Engineer: The target is Cx9C motif-containing protein 4, mitochondrial, from Agaricomycetes, possibly a single domain of it: MPKVRSIPQKSPPPQPTHSLLSQNPEACQTEACDLQSCLGKNTYTPEKCEHHLKRLYLCCQKMHKEGGDKAQSTACPQSNVVTRWLKDHP

The starting nanobody, numbered sequentially like the target, is: QVQLQESGGGLVQAGDSLRLSCTTSGSGSSILAMGWFRQAPGEEREFGASIFFITFTNYADSVKGRFTISRDNAKNTVYLQMNSLKAEDTAVYYCAALAIGPKRFSIRWTYWGQGTQVTVSS

Predicted starting complex, target first:
């Protein structure tokens, strides 16, 4: 009767086939890391990193469009902030 | 408009710890990061530490492992915990905000505090 998926925890539920952290990476983390790396290399000239900010915000916009109200990422501002910035920087 | 106010500077001895605070007011949704810069007499202002709007932090190599930046969003305050202070850390410390700029520039360290003096004696 025990089955499942990982866990056997209870039910192994989730199931020991893979780690919880690796199954749900937050959206846009690669783009956020690229922006952070750029800002770390260009601390005095952050304007050089604008293309990384745009890439991040395009990723965030896609996440908001596809996931609706429930889609969130620690890498992304709220949808209205992203939308306004992209409108101002076509 | 964003206004930044530093506090917590002072005179300490080498090896001591000190915590700086930076309170923001009037901030809008255009802030990407908060940071600390410092300027010793006769030197250019140099980067110390920053904290991004998500939990990412960056440190200059000269302070890594000794300084920690953190924030308390409920108080609109960013902190710089400075441990194992050295005479070379003597400087005016400035809080700054990395803002998404107006039409002319996209990203800049636009807002700055007045600075707080940290002096580390031997």
């Amino acid at each position: 009767m025990p089955k499942v998926r990982s866990i056997p925890q209870k039910s192994p539920p989730p199931q020991p086939t893979h780690s919880l952290l690796s199954q749900n990476p937050e959206a846009c983390q690669t783009e956020a890391c690229d922006l952070q790396s750029c800002l770390g290399k260009n601390t005095y000239t952050p304007e050089k990193c604008e293309h990384h900010l745009k890439r991040l915000y395009l990723c965030c916009q896609k996440m908001h469009k596809e996931g609706g109200d429930k889609a969130q990422s620690t890498a992304c501002p709220q949808s209205n902030v992203v939308t306004r910035w992209l409108k101002d920087h076509p | 408009q964003v206004q930044l106010q530093e506090s917590g500077g002072g005179l300490v001895q080498a090896g001591d710890s000190l915590r700086l605070s930076c309170t923001t007011s009037g901030s809008g949704s255009s802030i990407l990061a908060m940071g600390w810069f410092r300027q010793a007499p006769g030197e250019e202002r140099e980067f110390g530490a920053s904290i991004f709007f998500i939990t990412f932090t960056n440190y200059a190599d000269s302070v890594k492992g000794r300084f920690t930046i953190s924030r308390d969003n409920a108080k609109n305050t960013v902190y710089l915990q400075m441990n194992s202070l050295k005479a070379e850390d003597t400087a005016v410390y400035y809080c700054a905000a990395l803002a998404i700029g107006p039409k002319r520039f996209s990203i800049r360290w636009t807002y700055w505090g007045q600075g707080t003096q940290v002096t580390v004696s031997s």

Analyst: All structures and binding outcomes here are computed predictions rather than measurements.

Engineer: Consider F52L in the binder's CDR2, where phenylalanine touches target L39. Does it raise, lower or preserve binding?

Analyst: It raises predicted binding, and this mutant becomes the parent. Leucine reaches target L35 and Q36 as well as L39, while binder F53 gains target L56 and binder I54 loses A75. A smaller, flexible side chain probably fits this helix better.

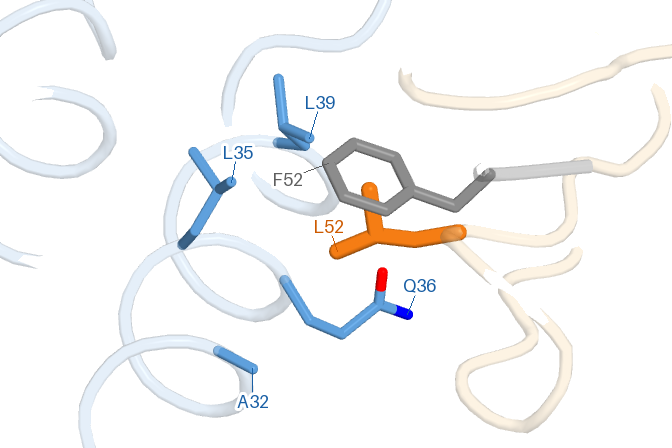
F52L beside target L35, Q36 and L39, with the old side chain gray, the new one orange and the target blue. Here and below, any dashes link polar atoms that lie close in one sampled model; the description keeps to bonds found in a majority of the models.

Engineer: Rate F56Y, also in CDR2. The phenylalanine rests against target A32, C33 and Q36.

Analyst: Neutral, by prediction, so the parent stays. Tyrosine hydrogen-bonds to target Q29 but gives up C33, perhaps an even trade.

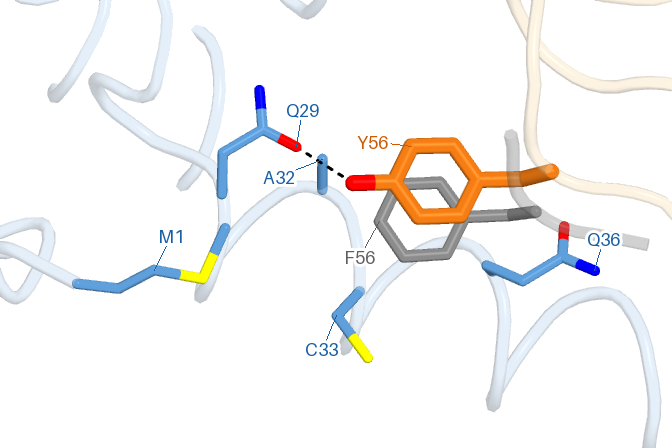
F56Y with target Q29, A32, C33 and Q36.

Engineer: What does L32I do? This CDR1 leucine contacts target L53.

Analyst: It weakens modelled binding. Isoleucine still meets target L53, but binder F56 loses C33. Branching next to the backbone may shift the fit.

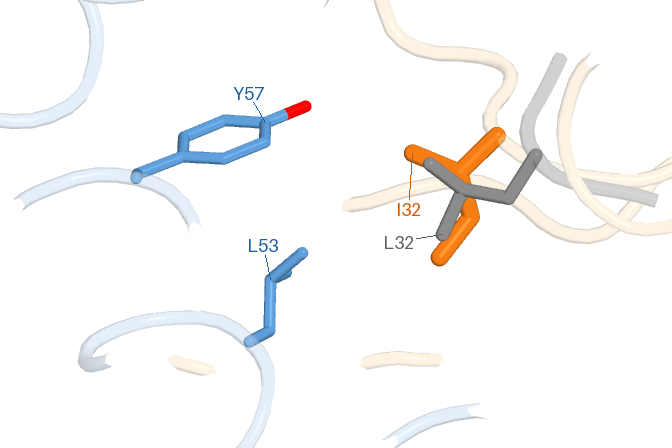
L32I with target L53 and Y57.

Engineer: Consider F53Y in CDR2, where the ring lies against target L56 and A75. Does binding rise, fall or hold?

Analyst: It is predicted to fall. Tyrosine keeps both partners, though binder L52 loses L39. Its hydroxyl may be poorly accommodated in this largely nonpolar patch.

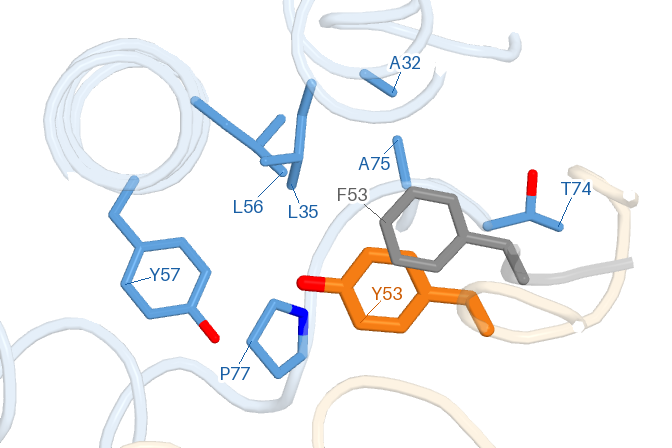
F53Y among target L56, T74, A75 and P77.

Engineer: Rate L32D, which replaces the leucine touching target L53 with an acid.

Analyst: Harmful, the prediction says. Aspartate hydrogen-bonds to target Y57, binder N58 bonds to Q36, and binder F53 gains P77. However, the contact with target L53 goes, as do those of binder L52 with L39 and binder I54 with T74. The polar gains apparently cannot repay the lost packing.

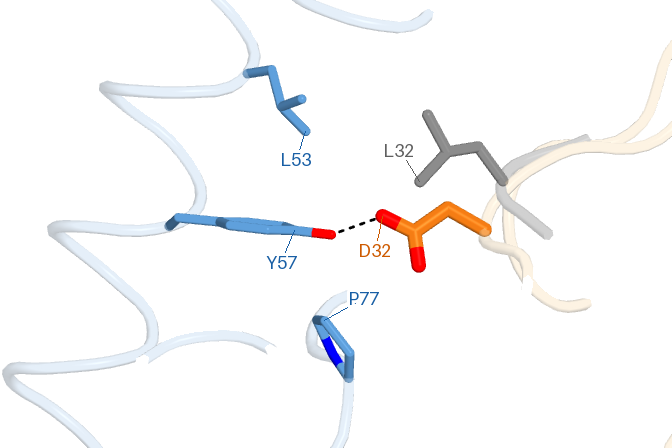
L32D with target L53, Y57 and P77.

Engineer: What does F105K do? This CDR3 phenylalanine leans on target H89.

Analyst: It greatly strengthens predicted binding, giving a new parent. Binder K105 and P102 form backbone hydrogen bonds to target H89, binder I100 forms one to W85, and binder K103 meets D88, although binder I107 loses target L53. Since the new bonds use the backbone, the gain may come from the loop settling differently more than from the charge itself.

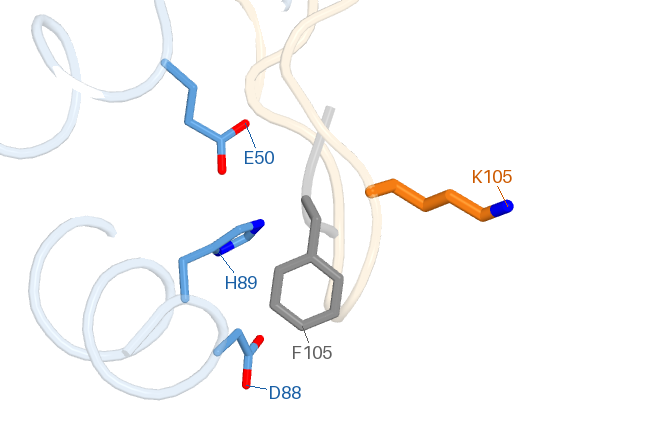
F105K with target E50, D88 and H89.

Engineer: Consider F56Y on this parent, where the ring touches target V4, A32, C33 and Q36. Is binding raised, lowered or preserved?

Analyst: Preserved in the prediction, and the replacement is not kept. Tyrosine again bonds to target Q29, this time losing V4. Either aromatic ring seems adequate.

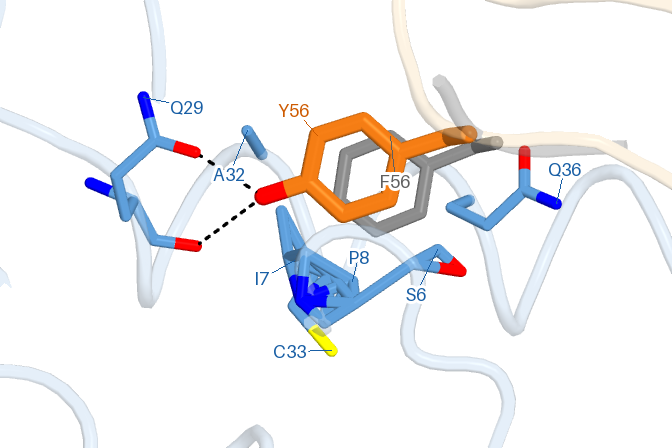
F56Y with target Q29, A32, C33 and Q36.

Engineer: Rate I107L in CDR3. Isoleucine contacts target P46 and C49, with a backbone hydrogen bond to E50.

Analyst: Harmful to computed binding. Leucine touches target P46 and E50, and its backbone bonds to that of E47. Binder I100 and P102 lose their bonds to W85 and H89, and binder F53 loses A32. The altered branching probably displaces the loop.

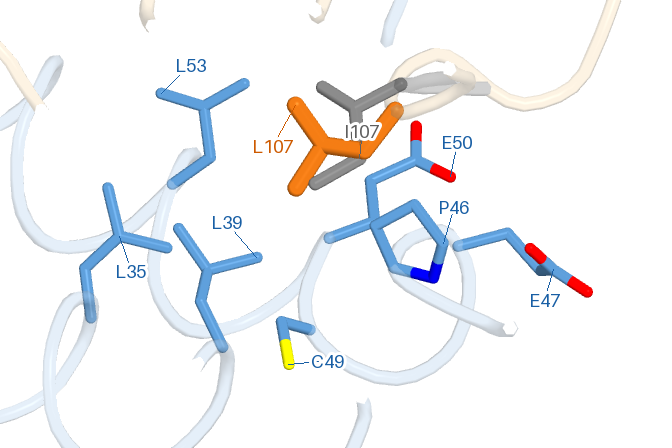
I107L with target P46, E47, C49 and E50.

Engineer: What does I54T do in CDR2, where isoleucine meets target T74?

Analyst: Nothing notable; predicted binding holds steady and the parent stands. Threonine only grazes target T74, suggesting that this contact contributes little.

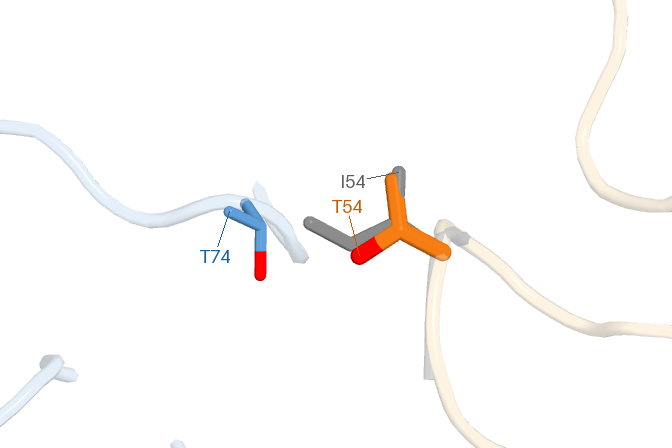
I54T next to target T74.

Engineer: Consider L32I on the current parent, whose leucine still touches target L53. Which way does binding go, if any?

Analyst: Down again in the prediction. Isoleucine merely brushes target L53 and Y57, while binder I100 loses its W85 bond and binder I107 loses C49. Leucine's shape seems to matter beyond its hydrophobicity.

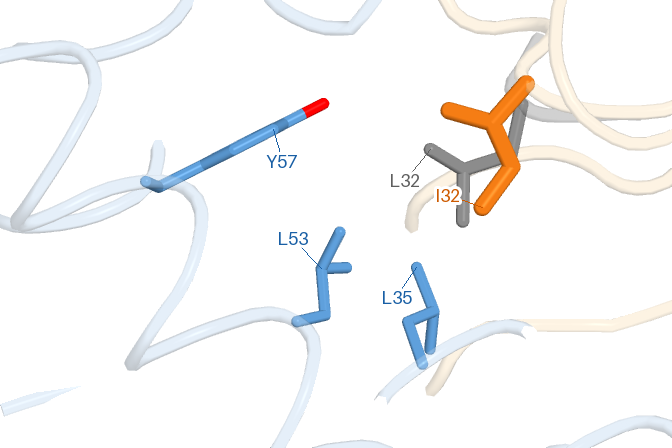
L32I with target L35, L53 and Y57.

Engineer: Rate F53G. The ring now contacts target A32, L56, T74 and A75.

Analyst: Very harmful, as modelled. Glycine makes no lasting contact, binder L52 loses L39, and binder I100 loses target L53 and Y57. Removing the side chain likely leaves a cavity and loosens the neighbouring loops.

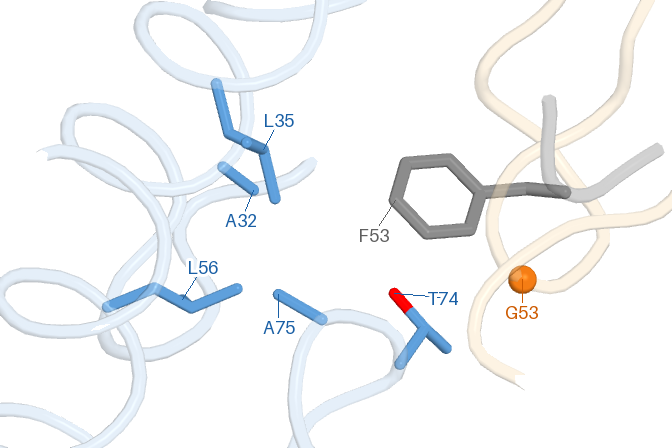
F53G with target A32, L56, T74 and A75.

Engineer: What does I100L do? This CDR3 isoleucine touches target L53, Y57 and W85, and its backbone bonds to W85.

Analyst: Predicted binding barely changes, so isoleucine stays. Leucine keeps against target Y57 and W85 but loses L53 and the backbone bond. Binder S106 also loses its E50 bond and binder I107 loses C49. A new backbone bond from binder G101 to H89 may compensate.

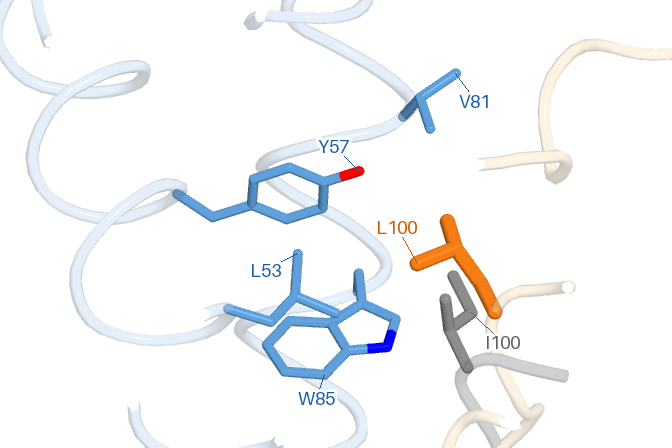
I100L with target L53, Y57, V81 and W85.

Engineer: Consider K103N in CDR3, where lysine lies against target D88. Does it raise, lower or preserve binding?

Analyst: It lowers expected binding. Asparagine finds no stable partner, and binder I100 loses target L53, Y57 and its W85 bond. A long, positive side chain beside acidic D88 plausibly helps position the loop.

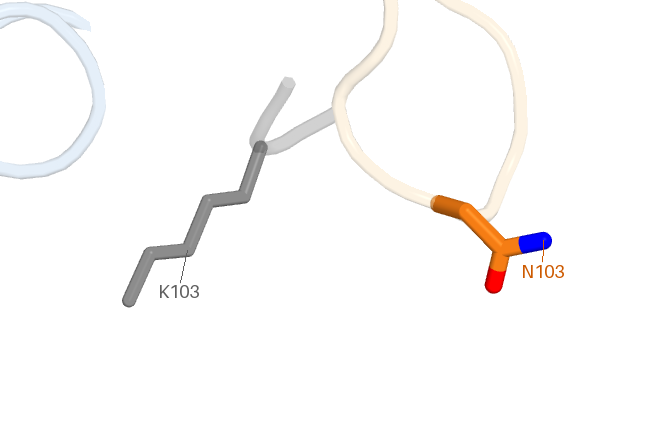
K103N, with the old binder laid onto the new pose and no target residue near enough to draw.

Engineer: Rate F53L, another replacement for the ring that meets target A32, L56, T74 and A75.

Analyst: Neutral in the prediction, and phenylalanine stays. Leucine retains only target A75, and binder I100 loses target Y57. The contacts don't explain the tie, though some nonpolar bulk may be enough here.

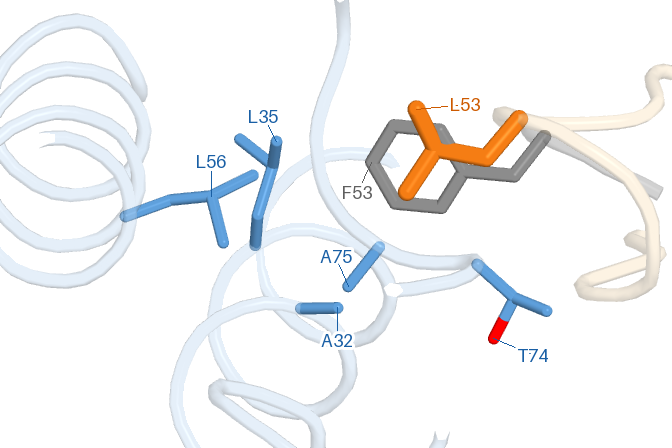
F53L with target A32, L56, T74 and A75.

Engineer: What does L98F do? This CDR3 leucine touches target L39 and P46.

Analyst: It sharply weakens predicted binding. Phenylalanine keeps only target P46, binder I100 and P102 lose their bonds to W85 and H89, and binder F53 loses A32. The ring is probably too bulky for this space.

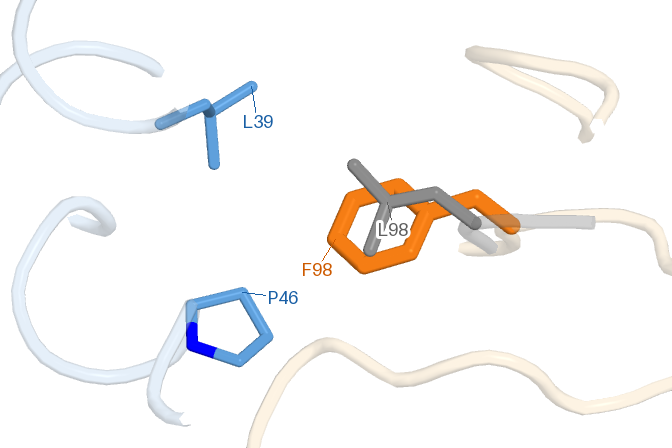
L98F with target L39 and P46.

Engineer: Consider L52P, at the leucine contacting target L35, Q36 and L39. Does binding rise, fall or hold?

Analyst: It falls steeply in the prediction. Proline has no persistent contact, and binder F53 loses target A32, L56 and A75. Proline lacks leucine's reach and constrains the backbone, which likely distorts CDR2.

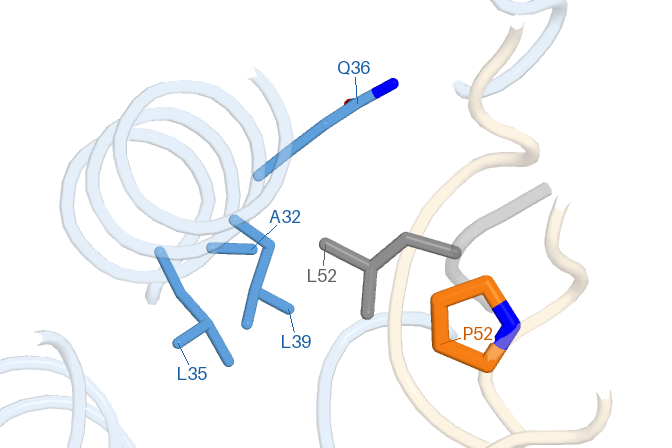
L52P with target A32, L35, Q36 and L39.

Engineer: Rate T57Y in CDR2, where threonine's backbone hydrogen-bonds to target Q36.

Analyst: Neutral for modelled binding, leaving the parent unchanged. Tyrosine keeps the same backbone bond, which presumably depends little on the side chain.

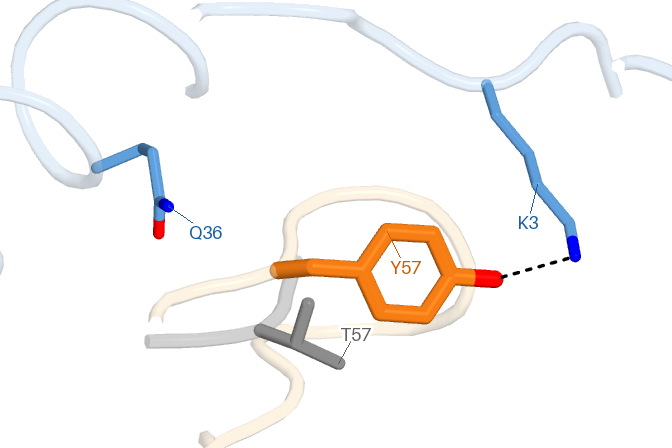
T57Y with target K3 and Q36.

Engineer: Which design comes out best?

Analyst: The one carrying F52L and F105K. It has a confidently modelled interface and is predicted to bind far better than the start: QVQLQESGGGLVQAGDSLRLSCTTSGSGSSILAMGWFRQAPGEEREFGASILFITFTNYADSVKGRFTISRDNAKNTVYLQMNSLKAEDTAVYYCAALAIGPKRKSIRWTYWGQGTQVTVSS

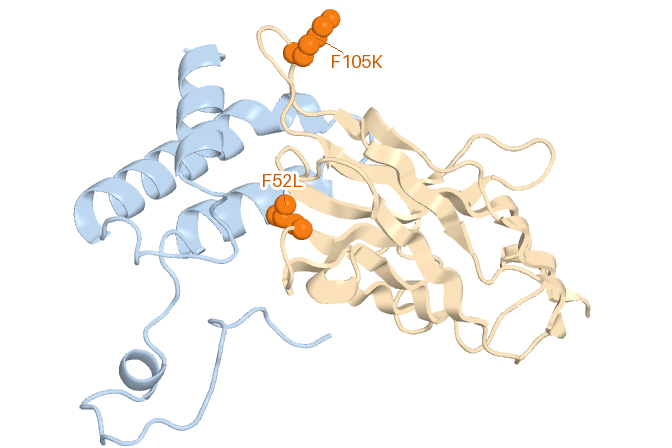
The final complex, with the target pale blue, the binder pale orange and the changed side chains as orange spheres.

Engineer: What does this target want from a binder?

Analyst: The predictions favor closely fitted nonpolar side chains against its helices: leucine at binder 52 for target L35 and L39, at 98 for L39 and P46, and at 32 for L53, with isoleucine at 107 for P46 and C49. Binder 53 takes phenylalanine or leucine, 100 takes isoleucine or leucine, and 56 takes phenylalanine or tyrosine.

They also favor lysine at binder 103 and 105, with CDR3 lying along target W85, D88 and H89. Binder F37, F47 and W109 meet the target's T43–Y44 loop, but no mutant tests their importance. Binder 54 and 57 tolerate the replacements tried.

The predictions argue most strongly against proline at binder 52, glycine at 53 and phenylalanine at 98. They also disfavor tyrosine at 53, aspartate at 32, asparagine at 103, and leucine–isoleucine swaps at 32 or 107. Extra hydrogen bonds alone are no guarantee of better predicted binding, especially when they cost nonpolar contact.